Designing a minibinder against a sigma-54 factor interaction domain

The target was a sigma-54 factor interaction domain-containing protein from unclassified Acidobacteriota.

Target sequence: MRIIAATNANLEQLVQDGRFREDLYYRLNVIRLTIAPLRERRDEIPTLVHHFVGRAASEYAKGRLRVAEETMEHLVLYPWPGNVRQLQNELRRMVALADPDSVLTPTALSESILRATPRATRSGNGLEIVVPLTDKLIPTLTRIEGEMIRMALRSSQGRVDAAARALGISRKGLYLKRQRLGL

Starting binder sequence: ERTYEFDFDEYLKMSVKERVAFWEEELGFESLFDKEKERYVLFDKEDDGLIVLDKDGIPINPNAQ

Computed backbone of the complex, before any changes:
């Protein structure tokens, strides 16, 4: 027998308000569930990654594979427009190409994921730049500004409004900075 | 948004194990338990996204997050 469940918040409110007959509500007993995209459940991504990597490692006879912290950060930040199937396919590909008993580093990720997720750890897997404090002020600030804009545009997939929001500046402000910097 | 219909009173009489098995066997989901957050994560083979059940197997409304 096929079981169908749904949650209907409007029905529950209508019953409480006296607008909907209780006998009809209980007879249906329907529960509406929202199936959330992966980007709205980012806190579950590490658990899914470990599960899928383990399963693929067994399937491809790769022994025990570990996921580098930097790699996990990219996987959590990516929006996953193909949701769980896309995540699973990416991990299967990474495992299939991995050496047995190795660590999956960011080099195993698809280039599109790396470009869309320019950040490393919050403290430095290549998203940091080293600037000598003895250099001239304006050129140093200009370089920092350019790198931050490039990263925001990359992580926002070129969407100017999202990039401006991420940088904490107006859309017009971002446009003017891009024009000045040739970006 | 997907709609599921079942006898919720009978569902509540099930054990946690039986509730999770219901989703897996009747609705085609795959499940795993997030030990750190103490909840079940369900995903279907067609990759529509995630459903989350609490430690007792009761669906969690995403808006409650």
């Amino acid at each position: 027998m096929r079981i169908i469940a749904a949650t209907n918040a409007n029905l529950e409110q209508l019953v409480q308000d006296g607008r909907f007959r209780e006998d009809l509500y209980y007879r249906l007993n329907v529960i509406r569930l929202t199936i959330a995209p992966l980007r709205e459940r980012r806190d579950e991504i590490p658990t899914l990654v470990h599960h899928f990597v383990g399963r693929a490692a067994s399937e491809y006879a790769k022994g025990r594979l570990r996921v580098a912290e930097e790699t996990m950060e990219h996987l959590v930040l990516y929006p996953w427009p193909g949701n769980v199937r896309q995540l699973q396919n990416e991990l299967r590909r990474m495992v299939a190409l991995a050496d047995p008993d190795s660590v999956l580093t960011p080099t195993a990720l698809s280039e599109s994921i790396l470009r869309a997720t320019p950040r490393a750890t919050r403290s430095g897997n290549g998203l940091e730049i080293v600037v000598p404090l003895t250099d001239k002020l304006i050129p140093t600030l200009t370089r920092i500004e350019g790198e931050m804009i490039r990263m925001a545009l990359r992580s926002s997939q070129g969407r100017v409004d999202a990039a401006a929001r991420a940088l904490g500046i107006s859309r017009k402000g971002l446009y003017l900075k891009r024009q000045r910097l040739g970006l | 948004e997907r709609t599921y219909e079942f006898d919720f009173d009978e569902y509540l009489k099930m054990s946690v194990k039986e509730r999770v098995a219901f989703w897996e066997e009747e609705l085609g989901f795959e499940s795993l338990f997030d030990k750190e957050k103490e909840r079940y994560v369900l995903f279907d083979k067609e990759d529509d996204g995630l459903i989350v059940l609490d430690k007792d197997g009761i669906p969690i409304n995403p808006n409650a997050q």

Every structure and binding effect below was computed rather than measured, and should be read as a prediction.

1. The first design carried F8R in the binder's first helix, where the phenylalanine had rested against target I31. With this edit, the starting sequence was predicted to be far outperformed as a binder. R8 lay against target N29, V30 and I31, and its backbone hydrogen-bonded to that of N29. Elsewhere, binder T3 gained a hydrogen bond to target T34, and the backbone of binder I60 gained one to target R41. A long, flexible side chain with a polar tip may have suited this partly polar site better than a rigid ring, letting the two backbones meet. This design became the parent sequence.

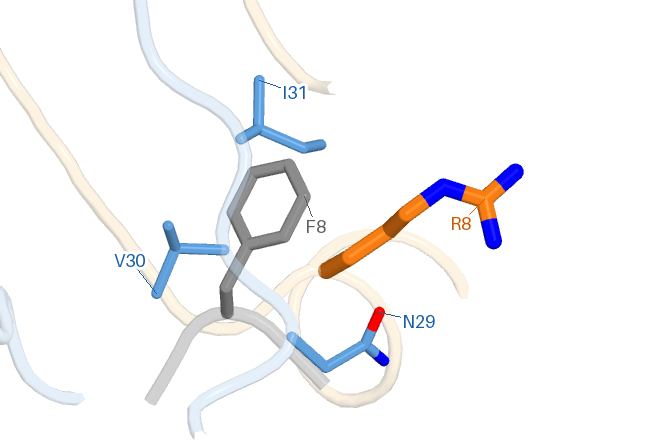
The F8R edit, with the old side chain in gray, the new one in orange, and target N29, V30 and I31 in blue. Each close-up shows one of several predicted models, with close polar atoms joined by dashes; the text follows the consensus of the predictions, so the two can differ.

2. E5S changed a glutamate in the binder's first strand that had touched target V30 and R32 and formed a salt bridge with the latter. The modelled complex was about as tight as that of the parent sequence. S5 kept the V30 contact and made backbone hydrogen bonds with target I4 and A5, but no longer reached R32. Either the salt bridge was worth little, as is common for exposed ion pairs, or the backbone bonds made up for it. The edit was not kept.

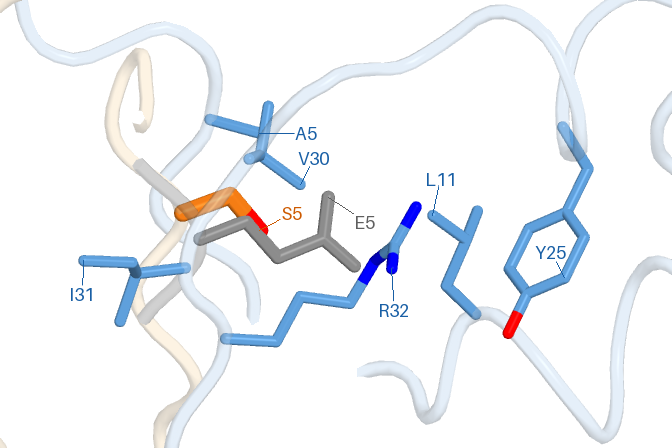
The E5S edit beside target A5, V30, I31 and R32.

3. N63F put an aromatic ring in the binder's C-terminal loop, where the asparagine had made no lasting contact with the target. Next to the parent sequence, this variant was predicted to bind about equally well. F63 found no stable partner either. A hydrophobic side chain generally helps when binding buries it, and this one apparently had nothing to lie against. The parent sequence stayed as it was.

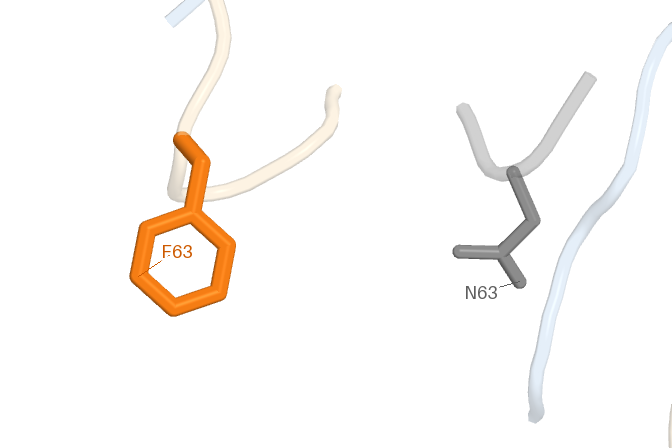
The N63F edit, with the old binder laid onto the new pose and no target residue near enough to draw.

4. E10R reversed a charge in the binder's first helix, at a position with no persistent target contact. With the edit in place, the parent sequence was roughly matched in predicted binding. R10 did not engage the target, and binder I51 lost its contact with target L33 at no evident cost. The sign of the charge probably mattered little because neither side chain had a steady partner. The edit was set aside.

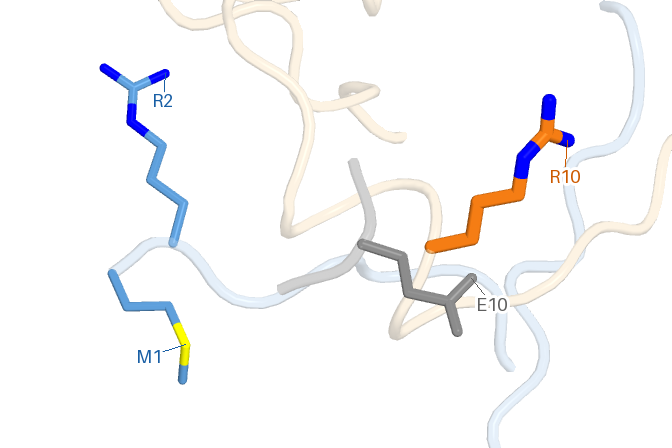
The E10R edit with target M1 and R2.

5. This design combined R8Y in the binder's first helix with K37I in a loop. R8 had contacted target N29, V30 and I31, while K37 had lain against target D43 and hydrogen-bonded to its backbone. The complex was predicted to be far looser than with the parent sequence. Y8 touched only I31 and lacked the backbone bond to N29, and I37 merely grazed target E44. Binder D48 gained a contact with target N83, but binder T3, F29 and V41 lost contacts with target T34, I35 and E44, respectively. Tyrosine reproduced the limited contacts of the original phenylalanine, suggesting that rings fitted poorly here. However, isoleucine also removed a positive charge beside an acidic patch, so the blame could not be assigned to one edit. Both were dropped.

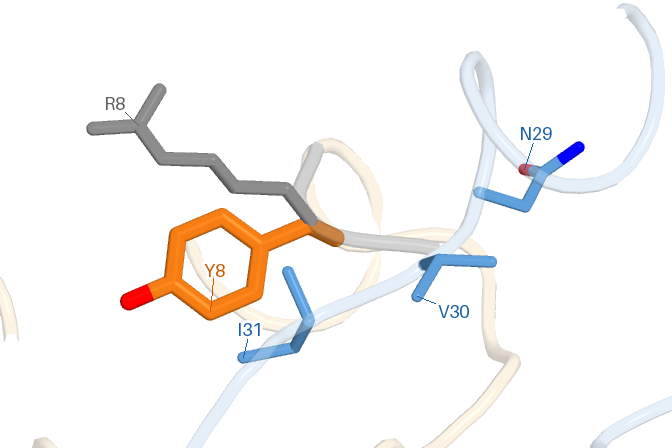
The R8Y edit with target N29, V30 and I31.

6. E5V replaced the first-strand glutamate that had touched target V30 and paired with target R32. Compared with the parent sequence, the variant was expected to bind about as well. V5 contacted both residues and made backbone hydrogen bonds with target I4 and A5, while binder E10 gained a hydrogen bond to the backbone of target R2. Valine generally suits strands, yet it offered no clear advantage here. Together with E5S, this suggested that the salt bridge was replaceable. The parent sequence retained E5.

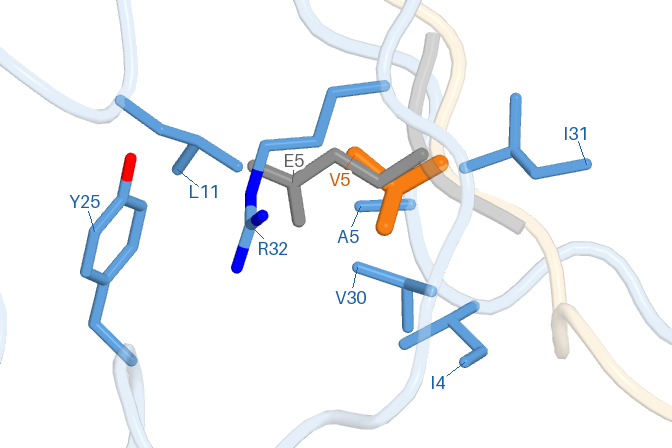
The E5V edit among target I4, A5, V30 and R32.

7. L27F enlarged a residue in the binder's second helix that had no regular contact with the target. Once the edit was made, predicted binding remained about level with that of the parent sequence. F27 also stayed out of the interface, so exchanging one hydrophobic side chain for another presumably changed little that the target encountered. It was not carried forward.

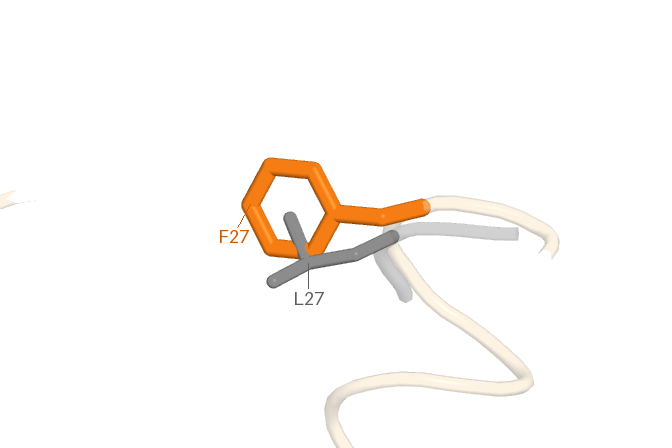
The L27F edit, with the old binder superimposed on the new pose and no target residue within drawing range.

8. R2Q and E5K in the binder's first strand came together with D47T in a loop. R2 had touched target I35 and paired with its backbone, and E5 had contacted target V30 and R32. D47 had rested on target N83 and R85 and hydrogen-bonded to the backbone of V84 and R85. The modelled complex was looser than with the parent sequence. Q2 preserved both interactions with I35. K5 touched target T7 and V30 but put a positive charge near R32, and T47 exchanged the aspartate's contacts for one with target I35. Binder T3 lost its bond to target T34, and binder D48 its contact with I35. Since removing the salt bridge had been tolerated, charge repulsion or the lost loop bonds were likelier causes, though neither was tested alone. None of the edits was kept.

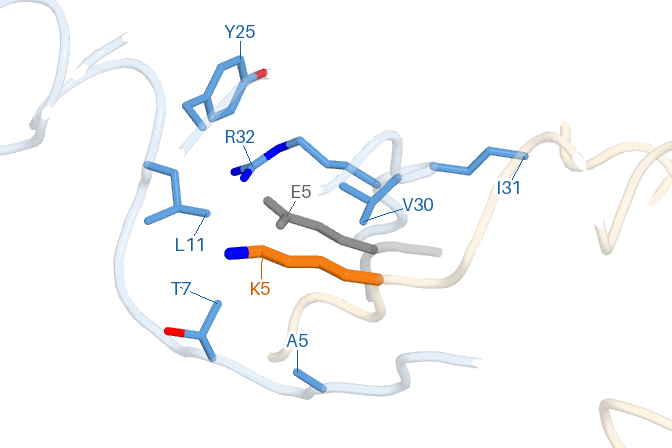
The E5K edit with target T7, V30, I31 and R32.

9. This design paired F6Y in the binder's first strand with V41L in its third. F6 had lain against target I31 and bonded to its backbone, and V41 had touched target E44. Next to the parent sequence, the variant was predicted to bind better. Y6 kept only the backbone bond, whereas L41 reached E44, T47 and L48 along a target helix. Binder K37 traded its packing against target D43 for a salt bridge, the backbone of binder D48 bonded to target N83, and binder L50 reached E44. Binder T3 lost its bond to target T34, and binder D47 no longer rested on target R85. The longer leucine plausibly filled the space against the helix more fully, although its effect was not separated from that of F6Y. Both edits entered the parent sequence.

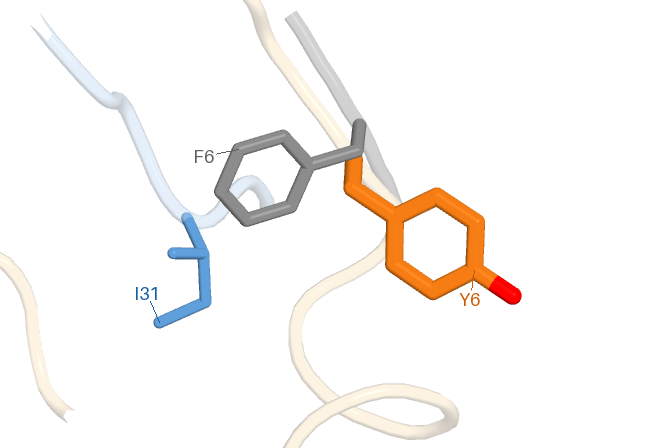
The F6Y edit beside target I31, with the old binder laid onto the new pose.

10. R8L and K37R were made together. In the binder's first helix, R8 had contacted target N29, V30 and I31, and loop residue K37 had held target D43 through a salt bridge and a hydrogen bond to its backbone. With these edits made, the parent sequence remained the better predicted binder. L8 kept the arginine's contacts, including the backbone bond, and R37 kept the lysine's while adding a salt bridge to target E44. Binder E30 lost a hydrogen bond to target H51. These contacts did not readily explain the decline. Arginine's charge or length may have mattered at position 8, but K37R could also have been responsible. Both edits were discarded.

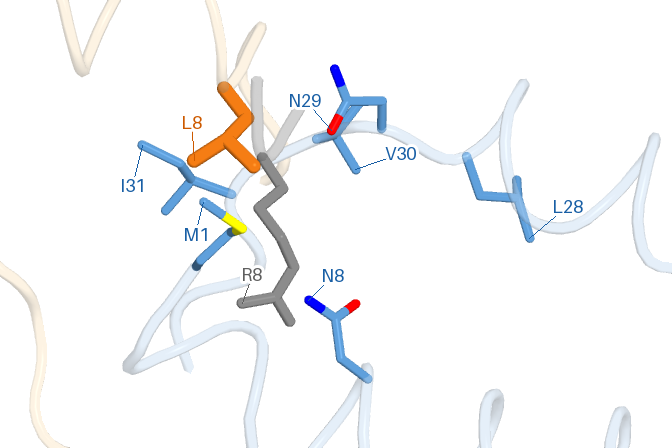
The R8L edit with target N8, N29, V30 and I31.

11. T3L altered a residue of the binder's first strand that had leaned on target R32. The resulting complex was computed to be looser than that of the parent sequence. L3 still touched R32, and the backbone of binder L50 gained a hydrogen bond to target R41, so no lost contact accounted for the result. Threonine's branched shape favors strands, and its hydroxyl may have suited these polar surroundings better than leucine did. T3 was retained.

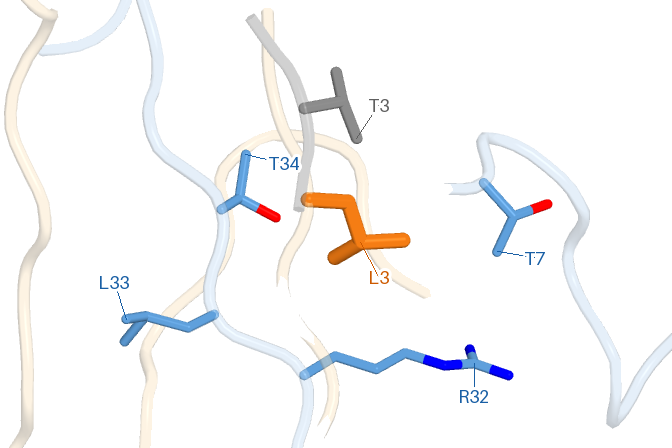
The T3L edit with target T7, R32, L33 and T34.

12. P59R replaced a proline in the binder's C-terminal loop that had sat against target I31, R32 and L33. With this edit, the design was predicted to fall short of the parent sequence. R59 hydrogen-bonded to the backbone of R32 but packed against L33 alone. Binder D48 gained a backbone bond with target V84, while binder K37 lost its salt bridge to target D43, and binder L50 and V52 drew away from target E44. The compact proline ring probably both fitted the target strand and stiffened the loop, which a flexible arginine could not do. P59 stayed.

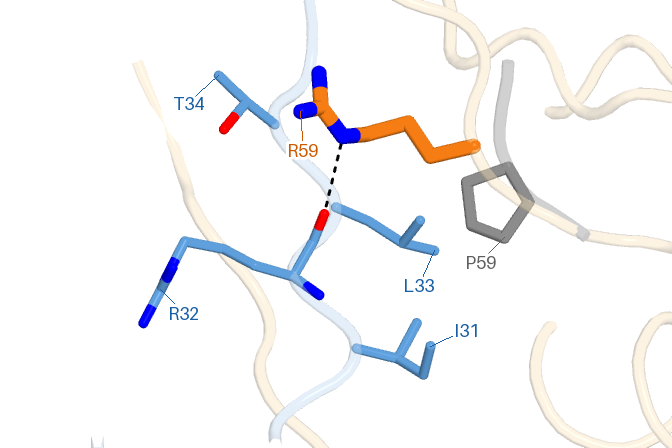
The P59R edit along target I31, R32, L33 and T34.

13. R2I, F43L and L50F changed the binder's first, third and fourth strands. R2 had paired with the backbone of target I35, and F43 had nestled against target L48, F52 and V84. L50 had bonded to the backbone of target A36 and touched target L38, R41, E44 and L48. The complex was predicted to be far looser than with the parent sequence. The variant could not be placed reliably on the target, so its contacts were unknown. Shrinking one side chain and enlarging another around target L48 may have spoiled a close hydrophobic fit, although a role for R2I could not be excluded. The parent sequence was unchanged.

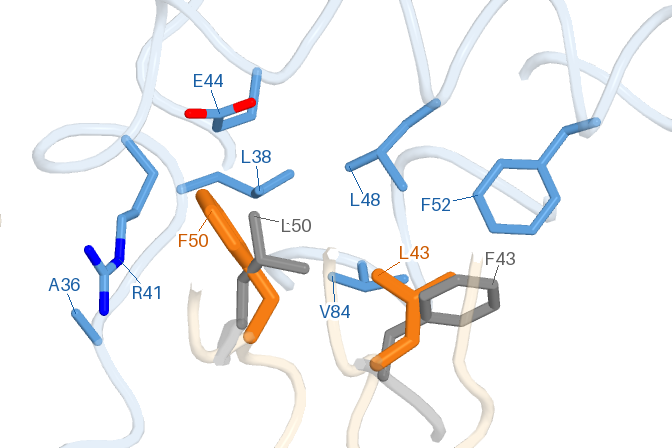
The L50F and F43L edits, with the variant laid onto the earlier design's pose, near target L38, R41, L48, F52 and V84.

14. E1D and D47T edited two binder loop positions. E1 had touched target T34 and lain near the similarly charged target E40, and D47, in this parent sequence, had touched only target I35. Set beside the parent sequence, the variant was expected to bind about equally well. D1 lost the T34 contact but stayed near E40, and T47 had no consistent partner. The lost contacts seemed to contribute little, and swapping one acid for another presumably left any repulsion in place. Neither edit was adopted.

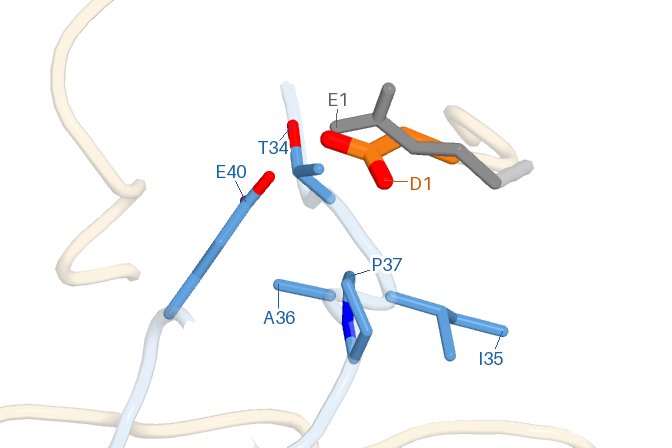
The E1D edit with target T34, I35 and E40.

15. This design joined E26K in the binder's second helix to K45E and D48E in a loop. E26 had made no sustained target contact, K45 had only brushed target R85 and Q88, and D48 had touched target N83 and bonded to it through its own backbone. The modelled complex was tighter than with the parent sequence. E45 formed a salt bridge with target R55 and both touched and hydrogen-bonded to Q88. E48 kept the N83 interactions, and K26 remained outside the interface. Binder K37 and R39 lost their salt bridges to target D43. Replacing a positive charge with a negative one near target R55 and R85 was the likeliest source of the gain, though no design isolated it. All three edits were kept.

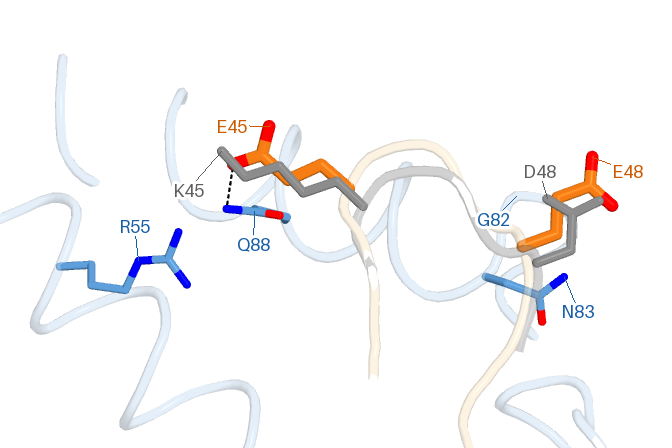
The D48E and K45E edits with target R55, G82, N83 and Q88.

Design 15 was the best overall, carrying F6Y, F8R, E26K, V41L, K45E and D48E. It was predicted to bind far better than the starting sequence, and its interface was modelled with confidence.

Final binder sequence: ERTYEYDRDEYLKMSVKERVAFWEEKLGFESLFDKEKERYLLFDEEDEGLIVLDKDGIPINPNAQ

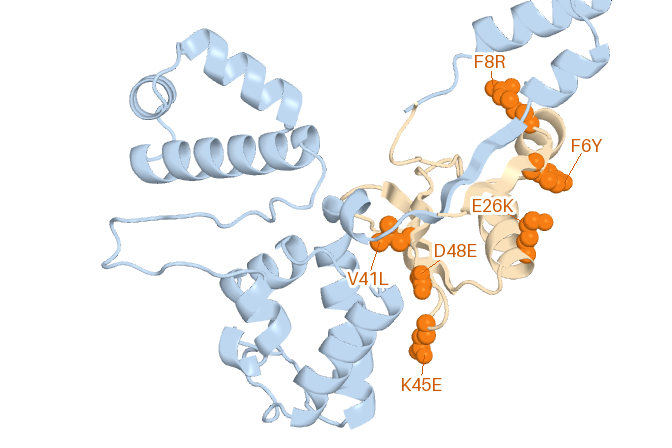
The whole final complex, with the target in pale blue, the binder in pale orange, and side chains that differ from the start as orange spheres.

The predictions favored a binder that paired its first strand with the target's, using the backbone at positions 2, 4 and 6 to meet target I35, L33 and I31. Around that pairing, they preferred binder threonine at 3, proline at 59 and especially arginine at 8, beside target N29 to I31. Against the target's helices, the favored designs placed hydrophobic binder residues L41, F43 and L50 around target L48. Complementary charges bordered this patch, with binder K37 and R39 near target D43 and E44, and binder E30, E45 and E46 facing target R55 and R85. Support for these hydrophobic and charged positions came from modelled contacts and combined edits, so their individual importance was less certain.

The predictions argued against leucine at binder position 3, arginine at 59 and an aromatic ring at 8. More tentatively, they disfavored a positive charge at binder position 5 beside target R32, and exchanging the side chains at 43 and 50. Serine or valine at 5 made little predicted difference, as did the edits at 10, 27 and 63, where the new side chains found no steady partner on the target.